The binding site on this DinB-like domain-containing protein, from the Bacteroidota/Chlorobiota group, posed a problem of polar recognition. Its helices and loops presented mostly charged and hydrogen-bonding side chains, with few aliphatic ones among them. Burying such a surface strips water from polar groups, a cost that a binder must repay with well-placed partners. The binder here was a nanobody (VHH), and each variant was built on, and compared with, the current lead. All structures and binding outcomes were computed rather than measured.

Target sequence: MKKISVLTLLLISIQSFSQEKNYFFEIEDFQDNYSENAVVSRFLHSVGFRYYWATEGLNENDLKYKPSDTGISTRATLEHIYTLAIIINSGIKDIKVERSESYPELSYKELRENTLKLTKESIDLILKYSEDDFNSSKVRFGDQGYDFYNLFHGPISDSLYHIGQVVSYRRSSGNPIPRGVNHFLGKKM

Starting nanobody sequence: QVQLVESGGALVQPGGSLRLSCAASGFTVSSNRMRWYRQAPGKEREWVATIMGDPDYTAYEDSVKGRFTISRDDARNTVYLQMNSLKPEDTAVYYCAKGYYDKSLGRAETSWGQGTQVTVSS

In silico complex, binder last:
Amino acid sequence: MKKISVLTLLLISIQSFSQEKNYFFEIEDFQDNYSENAVVSRFLHSVGFRYYWATEGLNENDLKYKPSDTGISTRATLEHIYTLAIIINSGIKDIKVERSESYPELSYKELRENTLKLTKESIDLILKYSEDDFNSSKVRFGDQGYDFYNLFHGPISDSLYHIGQVVSYRRSSGNPIPRGVNHFLGKKM
Amino acid sequence: QVQLVESGGALVQPGGSLRLSCAASGFTVSSNRMRWYRQAPGKEREWVATIMGDPDYTAYEDSVKGRFTISRDDARNTVYLQMNSLKPEDTAVYYCAKGYYDKSLGRAETSWGQGTQVTVSS
Repeated sequence: MKKISVLTLLLISIQSFSQEKNYFFEIEDFQDNYSENAVVSRFLHSVGFRYYWATEGLNENDLKYKPSDTGISTRATLEHIYTLAIIINSGIKDIKVERSESYPELSYKELRENTLKLTKESIDLILKYSEDDFNSSKVRFGDQGYDFYNLFHGPISDSLYHIGQVVSYRRSSGNPIPRGVNHFLGKKM
Repeated sequence: QVQLVESGGALVQPGGSLRLSCAASGFTVSSNRMRWYRQAPGKEREWVATIMGDPDYTAYEDSVKGRFTISRDDARNTVYLQMNSLKPEDTAVYYCAKGYYDKSLGRAETSWGQGTQVTVSS
């Protein structure tokens, strides 16, 4: 047999080993300092972790599923969660919120990737927030500015609520989330 | 005491360039979000640009995107606004700004510099 197999196996192994898990595959073990930055960023990490697993492996039947005549589809729920990620990120940047009523041009995968990207960026920004940044940022809808703390009981909590809806909708559409997602520990086991 | 001192404003022709400086004291710019605002005659002060504590994250008002660049020099504790392709509508007093919480007022407030005049006219 030619020498290709040994070198090819080494190259494949190096490429496989170097491929990193998504940042939201799990939540890193906590460091020992409790700061405003650490607490808020860990909350955002929890949103991202739950979203990552709630949206993993959705198919077209899942995306079209509606729980009732008064409910919205799983797809529409993902668009709402994306809007909440925009609001969170815009508040952290202290800029005007810019959003659409829907995102029909985005595939499910693009919608998921964009939501996770915004959440990661929001975490990175919060980790470097000063006390003055926390106390002076506004959530801005048009000319109306709301105090920063509205992010916590507003879009952050609302994201968790809607992510839970997606988990429930998946059971009803026959494609439940993977086994071994431990939400208390932030681990995939 | 937080102090912000803007400089570099001048009279320039359309299409010209300026670099504004904001010398800060009483805090470190590298640890804080910093902003530029401007106020045209008879108008309210409007946001122009932001640099976060992480300088890789910047944001701009739509009318200045691609023309203005916010940056900072941590060793000099100074924030900059590079303004290119200047237009008459950029004419304003430009202010460097930092947000803070005023405990005595119980609310978010803004520290402002004195401002520097930029005039774009032929």

Residues are numbered sequentially along each chain, not by an antibody scheme.

## Variant 1: Y57H

The swap Y57H, in CDR2, ranked lower than the starting design. The binder's Y57 had rested against E121 and L125 on a target helix, whereas the histidine variant could not be placed reliably on the target. Histidine is smaller and more polar than tyrosine, so it may have covered the leucine and the aliphatic part of the glutamate less well.

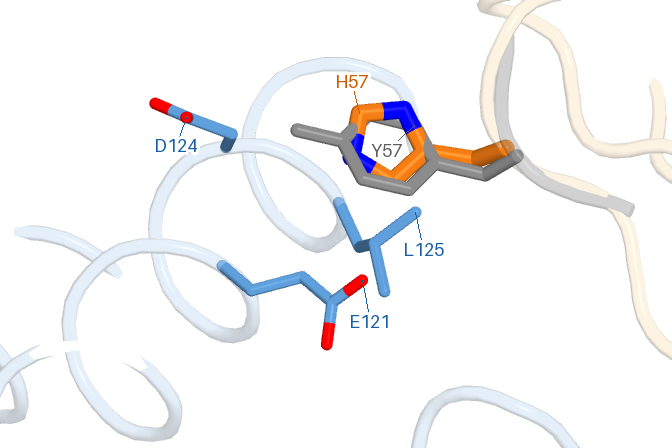
Y57H is shown with target E121, D124 and L125, with the old side chain in gray, the new one in orange and target residues in blue. Here and below, any dashes link polar atoms that lie close in one sampled model; only those that persist from model to model count as bonds in the text.

## Variant 2: Y57M

Y57M, at the same position, also underperformed in silico. No dependable pose emerged to show whether methionine reached target E121 and L125. Since neither a flexible hydrophobic chain nor a smaller ring matched tyrosine, this patch probably favored its broad ring, its hydroxyl or both.

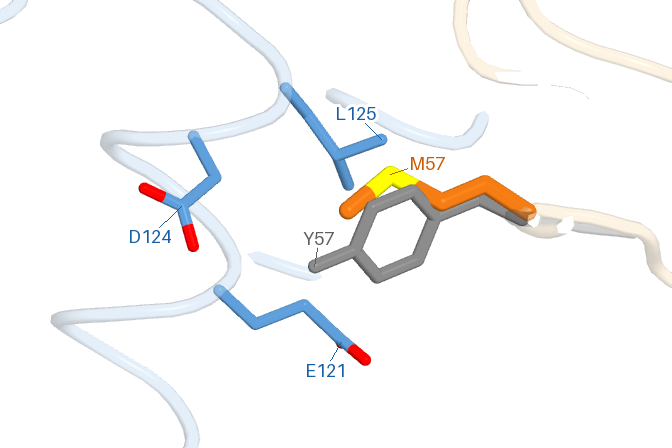
Y57M is shown with target E121, D124 and L125, with the variant laid onto the earlier design's pose.

## Variant 3: Y101L

In CDR3, Y101L was predicted to impair binding. The tyrosine had lain against target N135, and the leucine variant's position was uncertain. A flat ring can stack on an asparagine amide in a way that a branched aliphatic chain cannot, which may explain the loss.

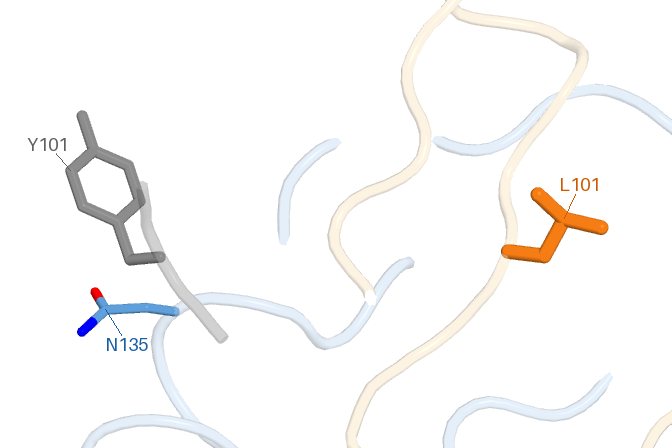
Y101L is shown beside target N135, with the variant superimposed on the earlier design's pose.

## Variant 4: E109L

Predicted affinity fell with the CDR3 swap E109L. The binder's E109 had made no persistent contact with the target, and the variant gave no trustworthy model of the complex. The contacts therefore did not explain this result.

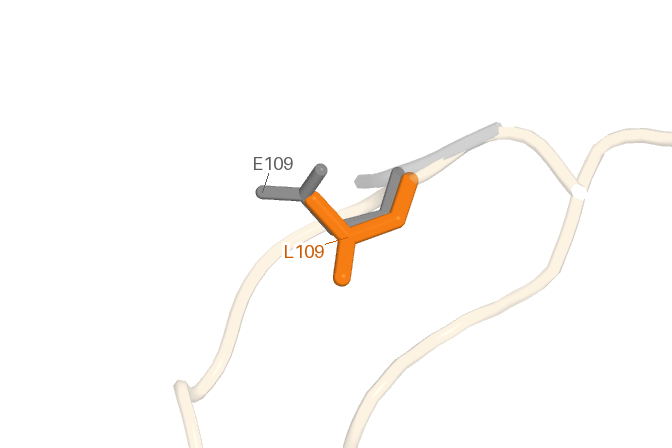
E109L is shown with no target residue near enough to be drawn.

## Variant 5: K98N

K98N, also in CDR3, was predicted to destabilize the complex. The lysine had formed a salt bridge with target D132, and the asparagine variant had no well-defined binding mode. Asparagine is shorter and uncharged, so loss of the ion pair was the likely cause.

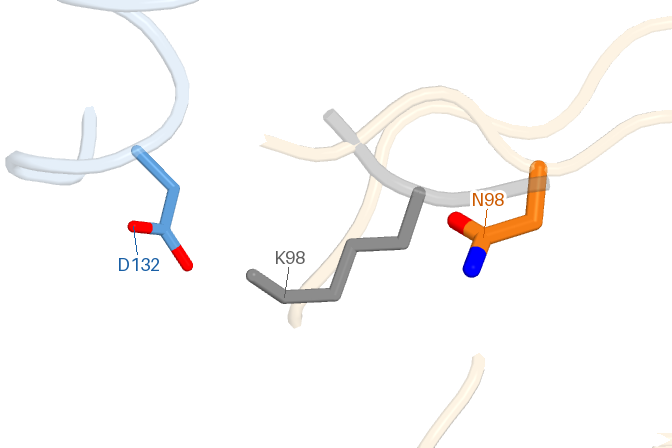
K98N is shown with target D132.

## Variant 6: S31H+K98Y

The pair S31H+K98Y ranked lower, leaving the starting design as the current lead. In CDR1, S31 had only grazed target K128, S130 and D133, while the binder's K98 had paired with target D132. The new contacts could not be determined. Removal of the positive charge would fit the K98N result, but a contribution from H31 could not be excluded.

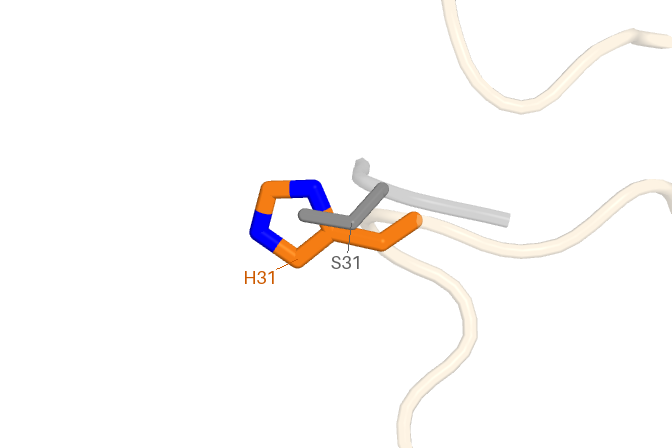
S31H is shown with no target residue within drawing distance.

## Variant 7: G53A

With G53A in CDR2, predicted affinity rose, and this variant became the current lead. Glycine had made no lasting contact, whereas the alanine methyl group packed against target K128. Elsewhere, the binder's R33 gained packing against target D94. The methylene stretch of a lysine offers nonpolar surface even in a charged site, and a small hydrophobic group plausibly took advantage of it. Alanine may also have made the loop less flexible.

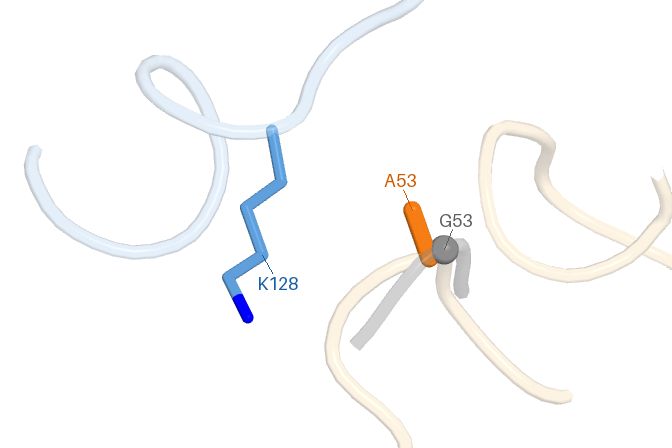
G53A is shown with target K128.

## Variant 8: R35H+Y100S

R35H+Y100S ranked far lower than the current lead. In CDR1, R35 had formed a salt bridge with target D94, although it lay near the like-charged target R140. In CDR3, Y100 had leaned on target D132. The variant could not be positioned with confidence. Both swaps shortened a contacting side chain and one largely removed a charge, so either or both could have been responsible.

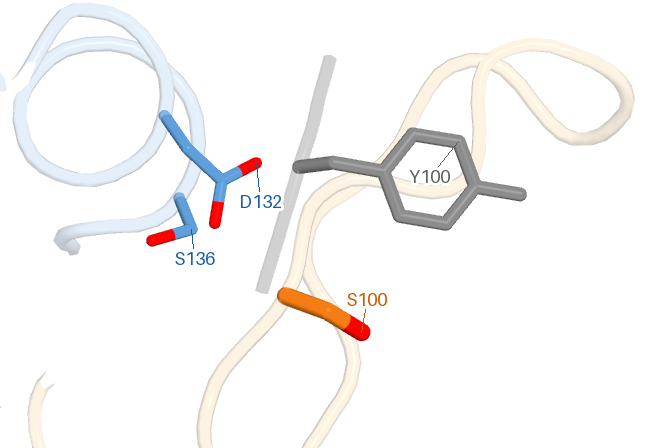
Y100S is shown with target D132 and S136.

## Variant 9: Y101N

Y101N was predicted to impair binding severely. It removed the ring that had covered target N135, and no reliable arrangement of the complex was found. A polar replacement had now fallen short along with the aliphatic leucine, suggesting that the size and flat face of tyrosine mattered more than polarity alone.

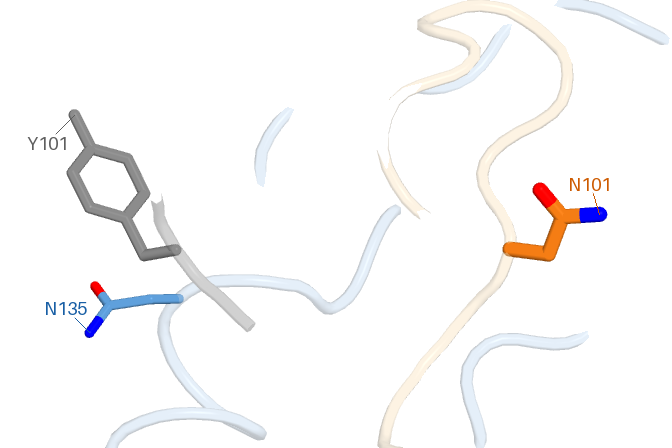
Y101N is shown near target N135, with the variant overlaid on the earlier design's pose.

## Variant 10: D56R

The CDR2 swap D56R outperformed the current lead in silico and was carried forward with G53A. The aspartate had lacked a consistent partner, and the arginine made only glancing contact with target D124. So light a touch was unlikely to explain the gain through packing. More probably, reversing the charge suited a helix face that carried the acidic target residues E121 and D124.

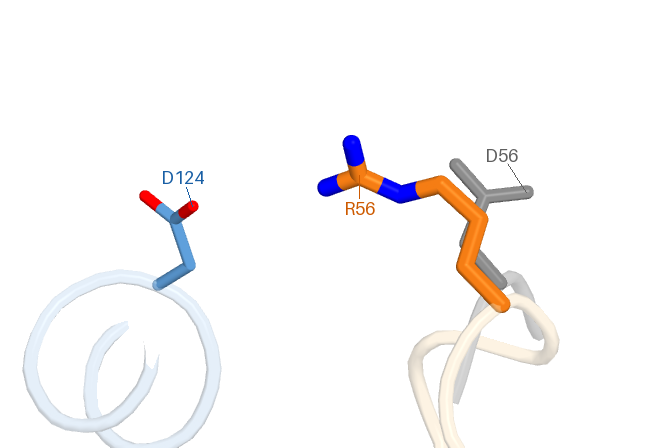
D56R is shown with target D124.

## Variant 11: D54Y

Predicted affinity fell sharply with D54Y, also in CDR2. The aspartate had packed against target K128, with which it had also formed a salt bridge in the starting design. The tyrosine variant's placement was unresolved. A bulky neutral ring may have crowded this spot while giving up the attraction to the lysine.

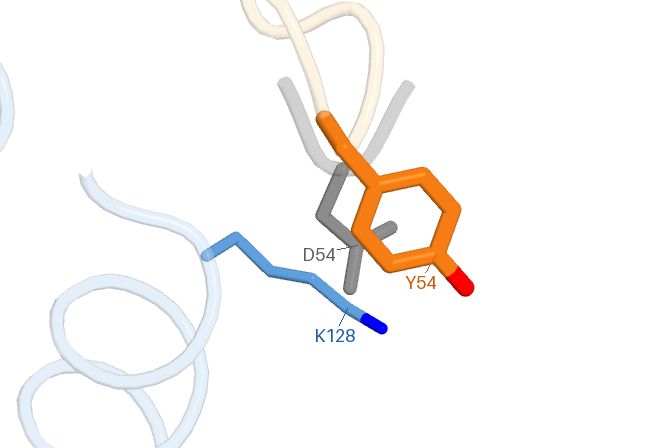
D54Y is shown with target K128.

## Variant 12: R33S

R33S, in CDR1, was predicted to destabilize the complex greatly. The arginine had formed a salt bridge with target D94 and packed against both D94 and D133. It had also made hydrogen bonds to target Y129, S136 and S137 and to the backbone of I92, plus a backbone hydrogen bond with D133. The serine variant yielded no credible pose. Serine has neither the reach nor the multiple donors of arginine, and presumably could not sustain this network.

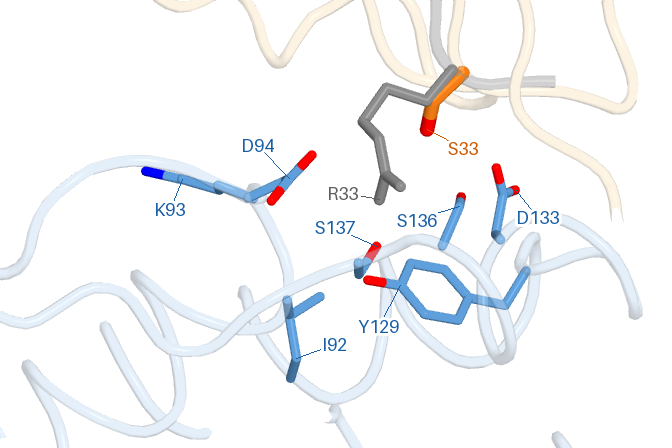
R33S is shown with target I92, K93, D94, Y129, D133, S136 and S137.

## Variant 13: V29I+G99K

V29I+G99K ranked far higher and became the current lead, retaining G53A and D56R. Position 29, in CDR1, had no stable target contact as either valine or isoleucine. In CDR3, G99 had only brushed target D132 and S136, whereas K99 formed a salt bridge with target D94 and packed against S136, despite lying near the positive target R140.

Neighboring contacts shifted as well. The binder's R33 lost its salt bridge and packing with target D94 and gained a salt bridge with D133, while the binder's N32 lost its hydrogen bond to target S130. One reading is that lysine took over at target D94 and freed the arginine to pair with another carboxylate. Neither swap was tested alone, however, so an indirect contribution from V29I remained possible.

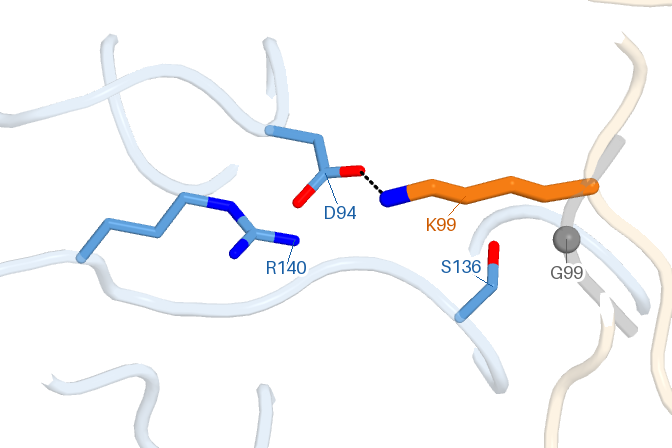
G99K is shown with target D94, S136 and R140.

## Variant 14: R56S

R56S underperformed the current lead in silico. In that lead, R56 had formed a salt bridge with target D124, whereas serine found no regular partner. The binder's R33 gained packing against target Y129 but lost its hydrogen bond to S137, and the binder's K103 gained a salt bridge with target E131. These gains apparently did not compensate. Arginine had now outranked both an acidic and a neutral residue here, suggesting that its positive charge was useful in itself.

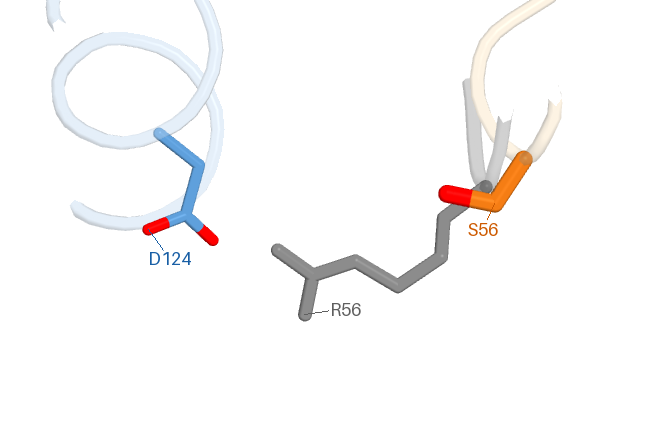
R56S is shown with target D124.

## Variant 15: M52I+Y101F

M52I+Y101F was predicted to impair binding heavily and was not kept. In CDR2, M52 had nestled against target K93 and L125. The binder's Y101 had packed against target N135 and made a backbone hydrogen bond with D132. The variant's pose was too uncertain for contacts to be assigned. Branched isoleucine may have fitted poorly where flexible methionine had lain, or the tyrosine hydroxyl may have mattered, but the paired swaps could not distinguish these possibilities.

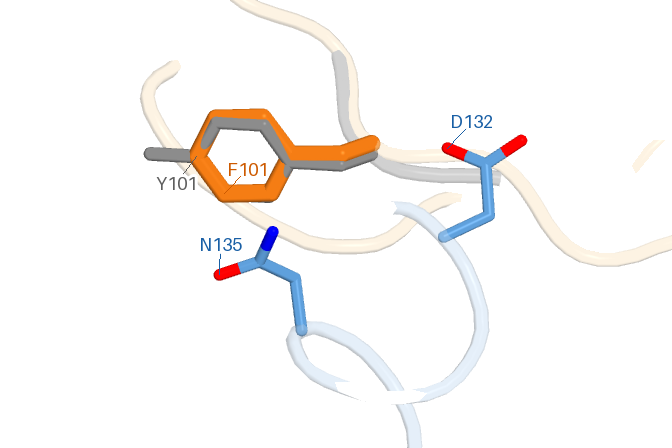
Y101F is shown with target D132 and N135, with the variant laid onto the earlier design's pose.

## The final design and the target's preferences

The best design carried V29I+G53A+D56R+G99K. It ranked far higher than the starting nanobody, and its interface was predicted with confidence.

Final nanobody sequence: QVQLVESGGALVQPGGSLRLSCAASGFTISSNRMRWYRQAPGKEREWVATIMADPRYTAYEDSVKGRFTISRDDARNTVYLQMNSLKPEDTAVYYCAKKYYDKSLGRAETSWGQGTQVTVSS

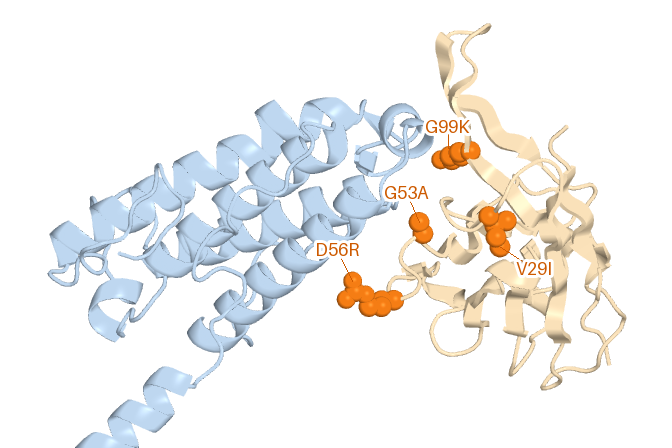
The whole final complex is shown with the target in pale blue, the binder in pale orange and the side chains that differ from the start as orange spheres.

The predictions favored long, positively charged binder side chains facing the target's aspartates: R33 at D133, R35 and K99 at D94, R56 at D124, and K98 at D132. Single swaps supported R33, R56 and K98 directly, whereas R35 and K99 were tested only in paired swaps.

Around these ion pairs, the predictions favored close packing. Tyrosine was preferred at binder position 57, over target E121, D124 and L125, and at position 101, against target N135. The binder's M52 covered target K93 and L125, while its W47 and A59, neither of them varied, met target I95. In CDR2, alanine was preferred to glycine at 53 and aspartate to tyrosine at 54, although neither retained its packing against target K128 in the final model.

Like charges remained close at binder D54, D62 and K99, near target D124, E98 and R140 respectively, and the value of relieving them was not established. The changes to avoid, on these predictions, were shortening or neutralizing the basic residues that met target aspartates, replacing the interface tyrosines with smaller side chains, and introducing a bulky ring at binder position 54 or leucine at 109.